Designing a minibinder against bacterial RidA

An arginine on a helix is the most distinctive residue of this site on the bacterial enamine deaminase RidA, offering both a charged tip and a long stem that can lie against nonpolar groups.

Target sequence: MTTKQLITSGSKWEPLLGYSRAVVAGNTVYVSGTCGVEADGSVAPDMYGQARRALQIINDALAQAGAGMKDVVRTRIFVTDASKFDDIAKAHGEIFGEIRPATTIVEVSKLVDAAFMVEIEAVAVL

Starting 66-residue minibinder: RKLRGYEPVDFETDKKYKTKEDLLEEAYEYARELYGDDYEPDEDFTVASNLKYPNVFVWVYMRRKQ

The two are predicted to dock like this:
Amino acid sequence: MTTKQLITSGSKWEPLLGYSRAVVAGNTVYVSGTCGVEADGSVAPDMYGQARRALQIINDALAQAGAGMKDVVRTRIFVTDASKFDDIAKAHGEIFGEIRPATTIVEVSKLVDAAFMVEIEAVAVL
Amino acid sequence: RKLRGYEPVDFETDKKYKTKEDLLEEAYEYARELYGDDYEPDEDFTVASNLKYPNVFVWVYMRRKQ
Repeated sequence: MTTKQLITSGSKWEPLLGYSRAVVAGNTVYVSGTCGVEADGSVAPDMYGQARRALQIINDALAQAGAGMKDVVRTRIFVTDASKFDDIAKAHGEIFGEIRPATTIVEVSKLVDAAFMVEIEAVAVL
Repeated sequence: RKLRGYEPVDFETDKKYKTKEDLLEEAYEYARELYGDDYEPDEDFTVASNLKYPNVFVWVYMRRKQ
């Protein structure tokens, strides 16, 4: 039987939608899809800035689970404009250039807020 | 396992570094100056940007010494 631990960010949407910031299942940490929202609720004006902030939030969630970016084995990246691939390559490469997780990047029609250009989910193994 | 009581610090610079170790040393000193002697960096959670890229930054997580 796999033991599960729920990691919360304190957001009211977690109990309302029934999701967690991250879930630890055995030796594996699943970090929910994350958009680059700053502490004041704003987002950067470009995809690079949003991606970098999203990765920072993912790292914070991993740290709560006792993991780090070095443990990440999978990222999935959902963008609203695939022509901005260079922004993703830069943000992702700055963090993962040596870690090199299994990565998916795809374009989607919309994210939950029109201001969001990128959403990233991650899986880490301890 | 309880949640960590860590204080995040974002160190960013235009300076170039030859090694990641030199970058980390400067980032840790910056973070110590912000938080004083009661705190120390938790090196296990530190994230340093890849030096092959022009943006150089470190995310440091400070914990209270005990």

All structures and binding outcomes here were computed, and none has been checked by experiment.

At the start, that arginine, target Arg52, formed salt bridges with binder Asp10 and Glu12. One binder strand laid Phe57, Trp59 and Tyr61 across the target's helices, while loops reached target Ala63 and Glu94. Each variant was built from, and compared with, the best design so far, called the parent.

1. Aspartate in place of Glu12, with valine in place of Phe45, had a predicted consequence for complex formation: a gain. The shorter acid kept the salt bridge to target Arg52. In its loop, Val45 still touched target Ala63 and added a backbone hydrogen bond to target Asn59. Elsewhere, binder Glu7 paired with target Arg53, while binder Leu3 lost its packing against target Gln64. Neither substitution could be credited alone, and both were carried forward.

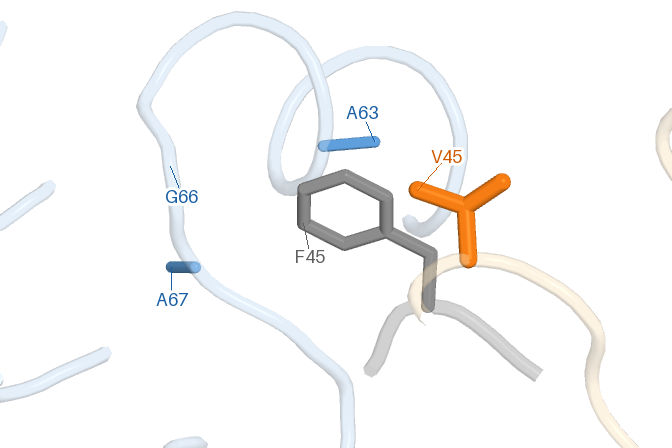
Valine in place of Phe45 near target Ala63, Gly66 and Ala67, with the old side chain gray, the new one orange and target residues blue. Here and below, any dashes link polar atoms that lie close in one sampled model; a bond that most other predictions lack is treated as absent in the text.

2. Predicted binding by the variant with methionine in place of Tyr6, phenylalanine in place of Val45 and histidine in place of Tyr53 trailed the parent's by far. These loop positions had lain by target Asp60, Ala63 and Glu94, respectively. No reliable binding arrangement emerged, so contacts could not identify the cause.

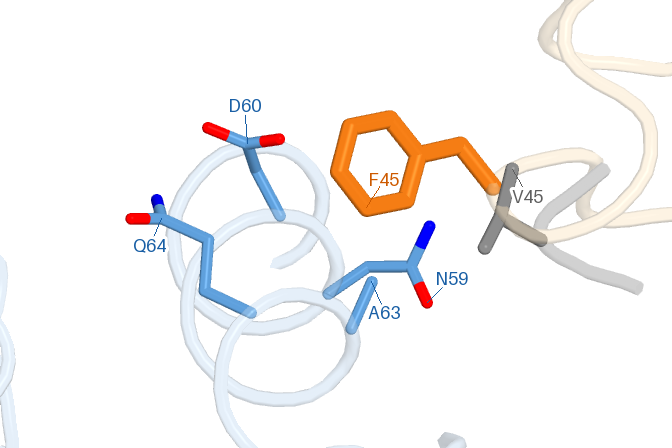
Phenylalanine in place of Val45, near target Asn59, Ala63 and Gln64.

3. With isoleucine in place of Val45 and aspartate in place of Trp59, the binder's hold was expected to loosen greatly. The tryptophan had covered target Leu55, Gln56 and Ile95, and the variant could not be placed with confidence. A small charged group probably suited that largely nonpolar patch poorly, although the isoleucine may have contributed.

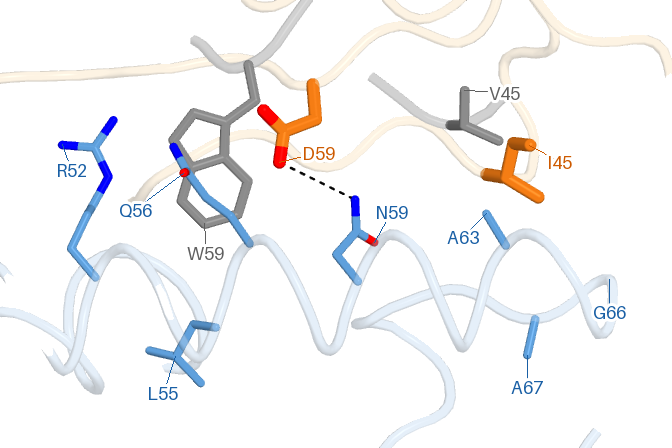
Aspartate in place of Trp59 and isoleucine in place of Val45, with target Leu55, Gln56 and Ala63.

4. Following the introduction of tyrosine in place of Phe57, the complex showed improved binding in the prediction. The ring still rested against target Arg52, Glu94 and Ile95, and the residue now also hydrogen-bonded to Glu94. Adding a polar contact without giving up packing plausibly explained the gain, and this variant became the parent.

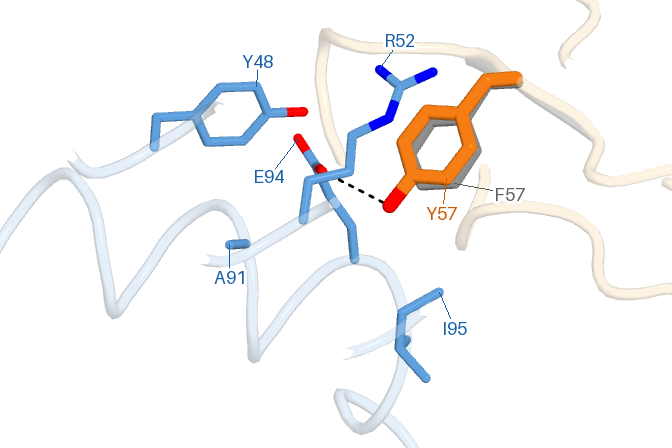
Tyrosine in place of Phe57, among target Arg52, Glu94 and Ile95.

5. Glutamate in place of Tyr57 meant a large computed loss for complex formation. No dependable complex was obtained. An acid might seem a good partner for target Arg52, but it removed the ring and put negative charge near target Glu94, either of which could have hurt.

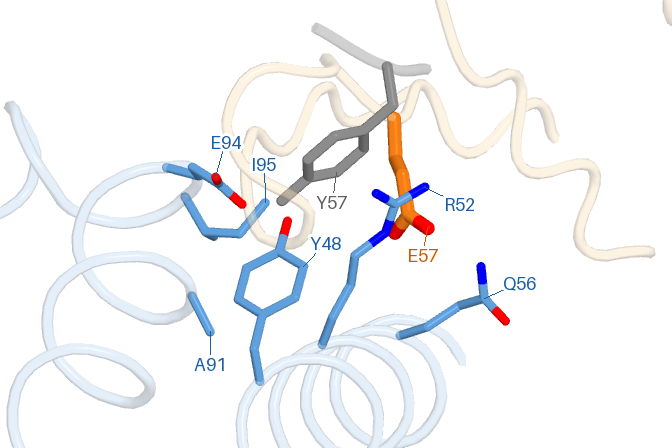
Glutamate in place of Tyr57, laid onto the parent's pose beside target Arg52, Glu94 and Ile95.

6. Modelled binding with phenylalanine in place of Lys52 and serine in place of Trp59 fell far short of the parent's, leaving the binder's position uncertain. The loop lysine had only grazed target Glu98, whereas the tryptophan had packed broadly. Losing the large ring was therefore the likelier cause, though it was not isolated.

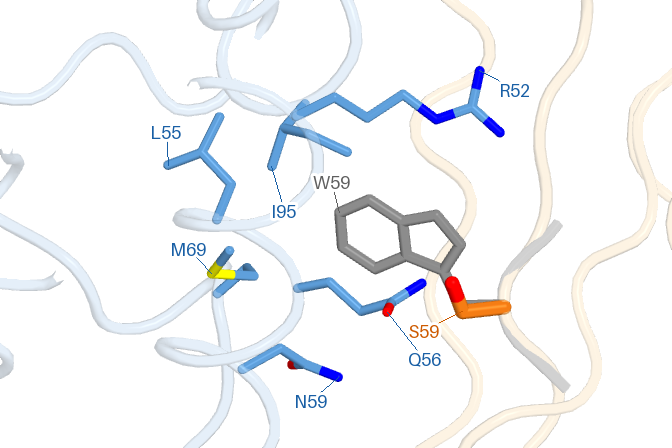
Serine in place of Trp59, overlaid on the parent's pose near target Leu55, Gln56 and Ile95.

7. Given glutamate in place of Asp10, serine in place of Asp12 and histidine in place of Tyr53, the hold was predicted to weaken sharply. Position 10 traded its hydrogen bond with target Gln56 for a salt bridge to target Arg52, which position 12 released. The histidine kept contact with target Gly93 and Glu94 and hydrogen-bonded to the glycine's backbone, while binder Asn55 lost packing against that glutamate. These modest exchanges did not readily explain so large a drop.

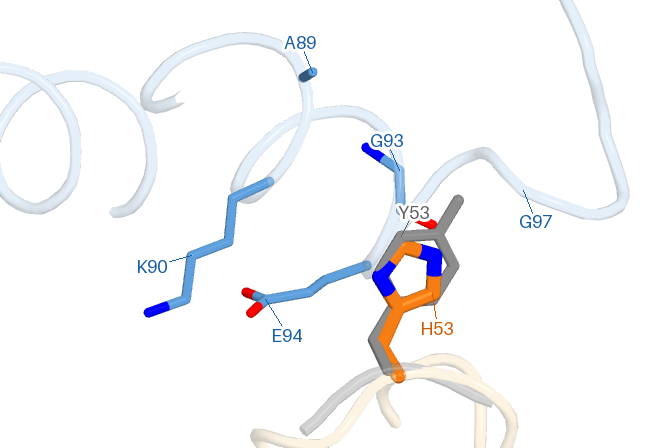
Histidine in place of Tyr53, beside target Lys90, Gly93 and Glu94.

8. After serine was put in place of Tyr53, the complex showed severely impaired binding in the model. The tyrosine had lain against target Gly93 and Glu94, and without it no convincing arrangement was found. Glycine leaves a helix's backbone exposed, and a broad ring probably covered that surface in a way serine could not.

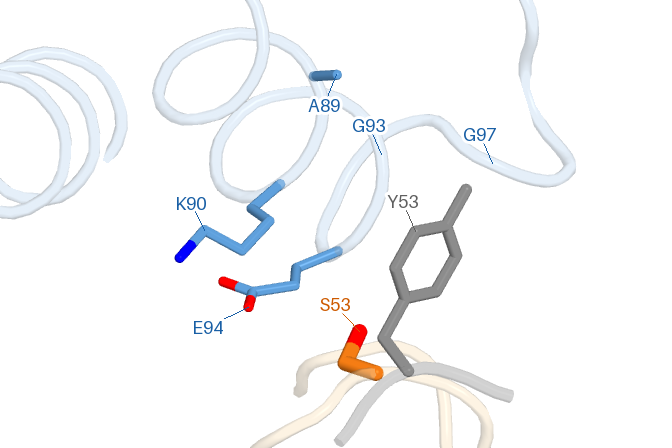
Serine in place of Tyr53, superimposed on the parent's pose at target Gly93 and Glu94.

9. Aspartate in place of Leu3, serine in place of Tyr53 and tyrosine in place of Asn55 had a joint predicted effect: a heavy loss. In the parent, the leucine had brushed target Gln64 and the asparagine had hydrogen-bonded to target Tyr48 and Glu94. The variant had no trustworthy placement, but the serine alone had already done that, so little could be learned about its companions.

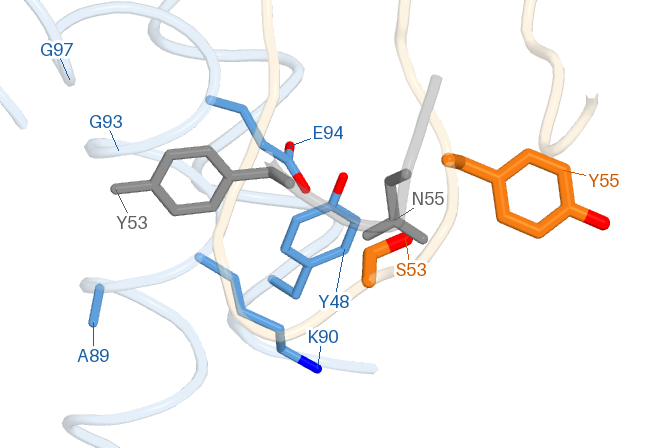
Serine in place of Tyr53 and tyrosine in place of Asn55, laid onto the parent's pose near target Tyr48, Gly93 and Glu94.

10. Computed binding with phenylalanine in place of Val47 and alanine in place of Tyr53 lagged far behind the parent's. The new ring settled against target Met69 and Ile95, which the loop valine had scarcely reached, but binder Tyr57 lost its own contact with Ile95. The alanine touched target Glu94 without covering Gly93. The added packing apparently could not offset these losses.

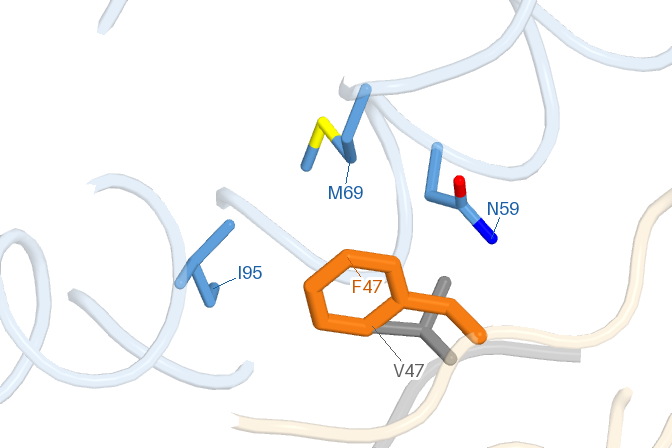
Phenylalanine in place of Val47, facing target Asn59, Met69 and Ile95.

11. With glutamate in place of Asp12, serine in place of Val47 and phenylalanine in place of Tyr57, the hold was predicted to tighten greatly. Ser47 turned a glancing contact with target Asn59 into a hydrogen bond. Glu12 kept the bridge to target Arg52, and Phe57 kept the ring packing without the bond to target Glu94. The binder also shifted: its Arg1, Leu3 and Arg4 engaged target Gln5, Ile7 and Gln64, respectively, while its Glu7 and Pro8 lost contacts. The serine was the only residue not seen before, but its effect was not separated from the two reversions. All three were carried forward.

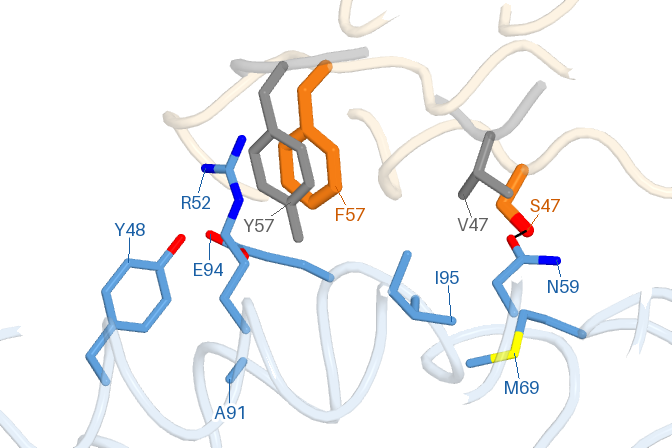
Phenylalanine in place of Tyr57 and serine in place of Val47, with target Arg52, Asn59, Glu94 and Ile95.

12. Following lysine in place of Ser49, tryptophan in place of Asn55 and histidine in place of Tyr61, predicted binding was badly impaired, with no reliable docking. The serine had been marginal, but the asparagine had hydrogen-bonded to target Tyr48 and Glu94, and the tyrosine to both the backbone and side chain of target Asp60. Disturbing either set of bonds could have been costly.

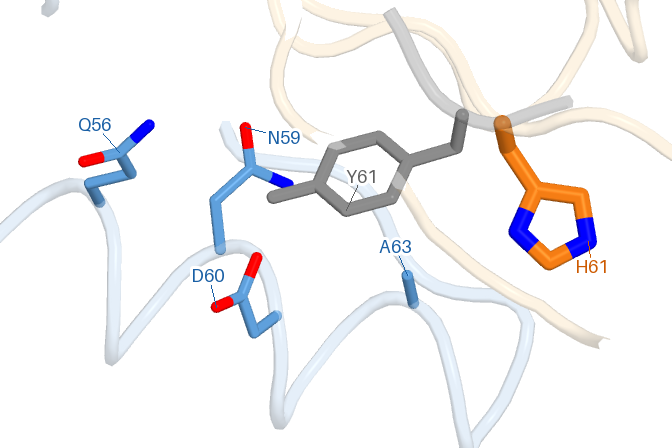
Histidine in place of Tyr61, overlaid on the parent's pose by target Asn59, Asp60 and Ala63.

13. Threonine in place of Asp44, lysine in place of Val45 and tryptophan in place of Tyr53 brought a large modelled loss in complex formation. The new contacts were too uncertain to interpret. Lysine may have fitted poorly where valine had nestled against target Ala63, Gly66 and Ala67, or tryptophan may have been too bulky beside target Gly93.

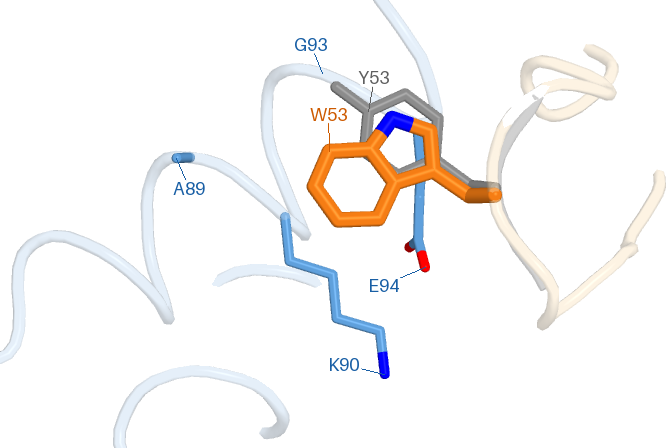
Tryptophan in place of Tyr53, near target Lys90, Gly93 and Glu94.

14. Binding with glutamate in place of Asp10, glutamine in place of Val45 and alanine in place of Tyr53 was predicted to fall far below the parent's. The original residues had supplied a hydrogen bond to target Gln56 and packing around target Ala63 and Gly93. With these separate areas altered and no credible complex, the blame could not be divided.

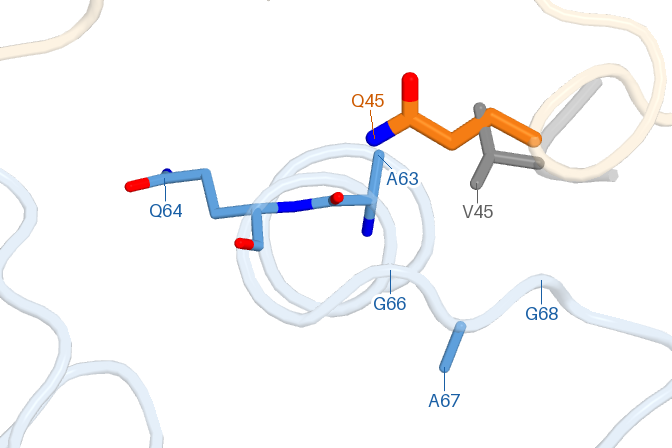
Glutamine in place of Val45, superimposed on the parent's pose near target Ala63, Gly66 and Ala67.

15. Given proline in place of Lys20, lysine in place of Leu23 and serine in place of Tyr53, the hold was expected to slacken greatly. In the binder's helix, position 20 lost its salt bridge to target Glu98, while position 23 made no steady contact before or after. The serine hydrogen-bonded to target Glu94 but gave up packing on target Lys90 and Gly93, and the binder's N-terminus lost contacts too. New hydrogen bonding seemed a poor exchange for all this.

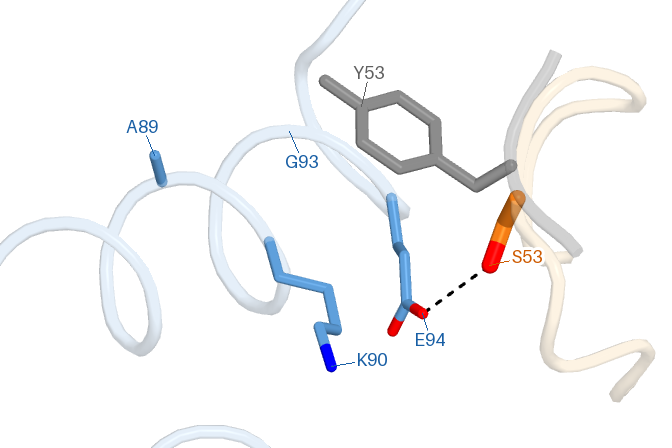
Serine in place of Tyr53, alongside target Lys90, Gly93 and Glu94.

16. Following proline in place of Lys20 and alanine in place of Tyr53, the complex showed much weaker computed binding. Neither position kept a steady target contact, and the binder shifted, losing backbone hydrogen bonds to target Gln5 and Gln64. The missing ring and salt bridge were plausible causes, and proline may also have disturbed the helix.

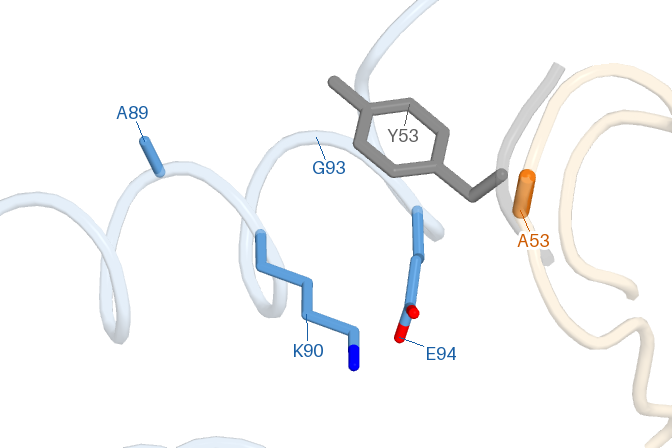
Alanine in place of Tyr53, with target Lys90, Gly93 and Glu94.

17. Tryptophan in place of Asp44, with serine in place of Val45, had this predicted consequence: a large loss. The tryptophan packed against target Ala67, Lys70 and Asp71 and hydrogen-bonded to the last, where aspartate had only skimmed the surface. The serine kept the backbone bond to target Asn59 and contact with Ala63, but no longer covered target Gly66 and Ala67. Valine's compact nonpolar fit may have mattered more than extra contacts at the rim, though neither substitution was tried alone.

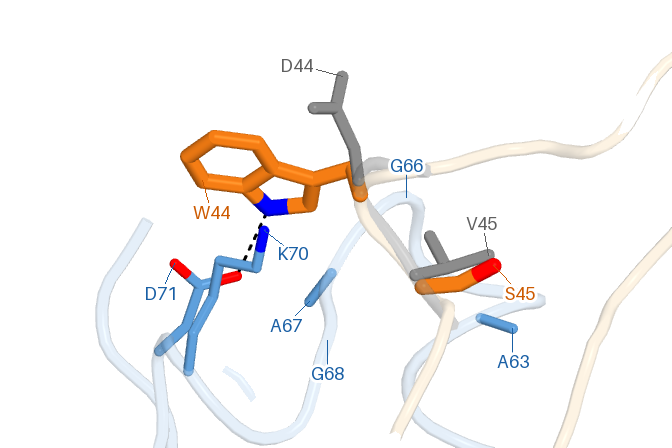
Serine in place of Val45 and tryptophan in place of Asp44, near target Ala63, Ala67, Lys70 and Asp71.

The best design overall was variant 11, predicted to bind far better than the start. After the reversions, it differed only by valine in place of Phe45 and serine in place of Val47.

Final sequence: RKLRGYEPVDFETDKKYKTKEDLLEEAYEYARELYGDDYEPDEDVTSASNLKYPNVFVWVYMRRKQ

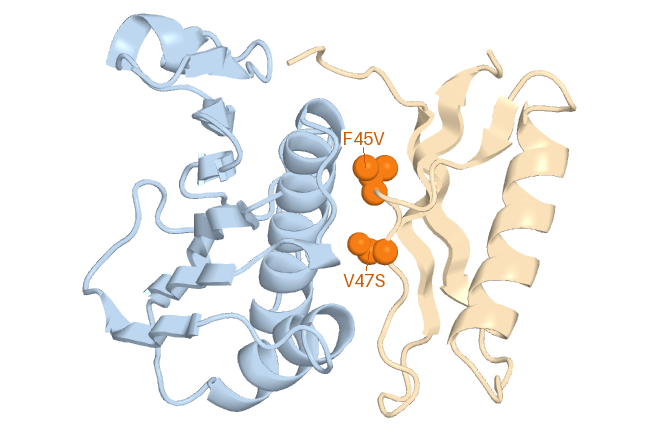
The whole final complex, with the target pale blue, the binder pale orange and the side chains that differ from the start as orange spheres.

For this target, the predictions favored an aromatic binder strand: Phe57 against target Arg52, Glu94 and Ile95, Trp59 over target Leu55 and Ile95, and Tyr61 bonded to target Asp60. Tyrosine also suited position 57 and beat phenylalanine in the only direct comparison. In the loops, they favored Tyr53 over target Gly93, a compact Val45 by target Ala63, and small polar residues, with Ser47 bonded to target Asn59 and Asn55 to target Tyr48 and Glu94. An acid at binder position 12 and lysine at 20 complemented target Arg52 and Glu98.

The clearest things to avoid were serine at binder position 53 and glutamate at 57, each damaging alone in the predictions. Other replacements for Tyr53, small residues in place of Trp59, and larger or polar residues in place of Val45 also fared poorly, though always alongside other substitutions.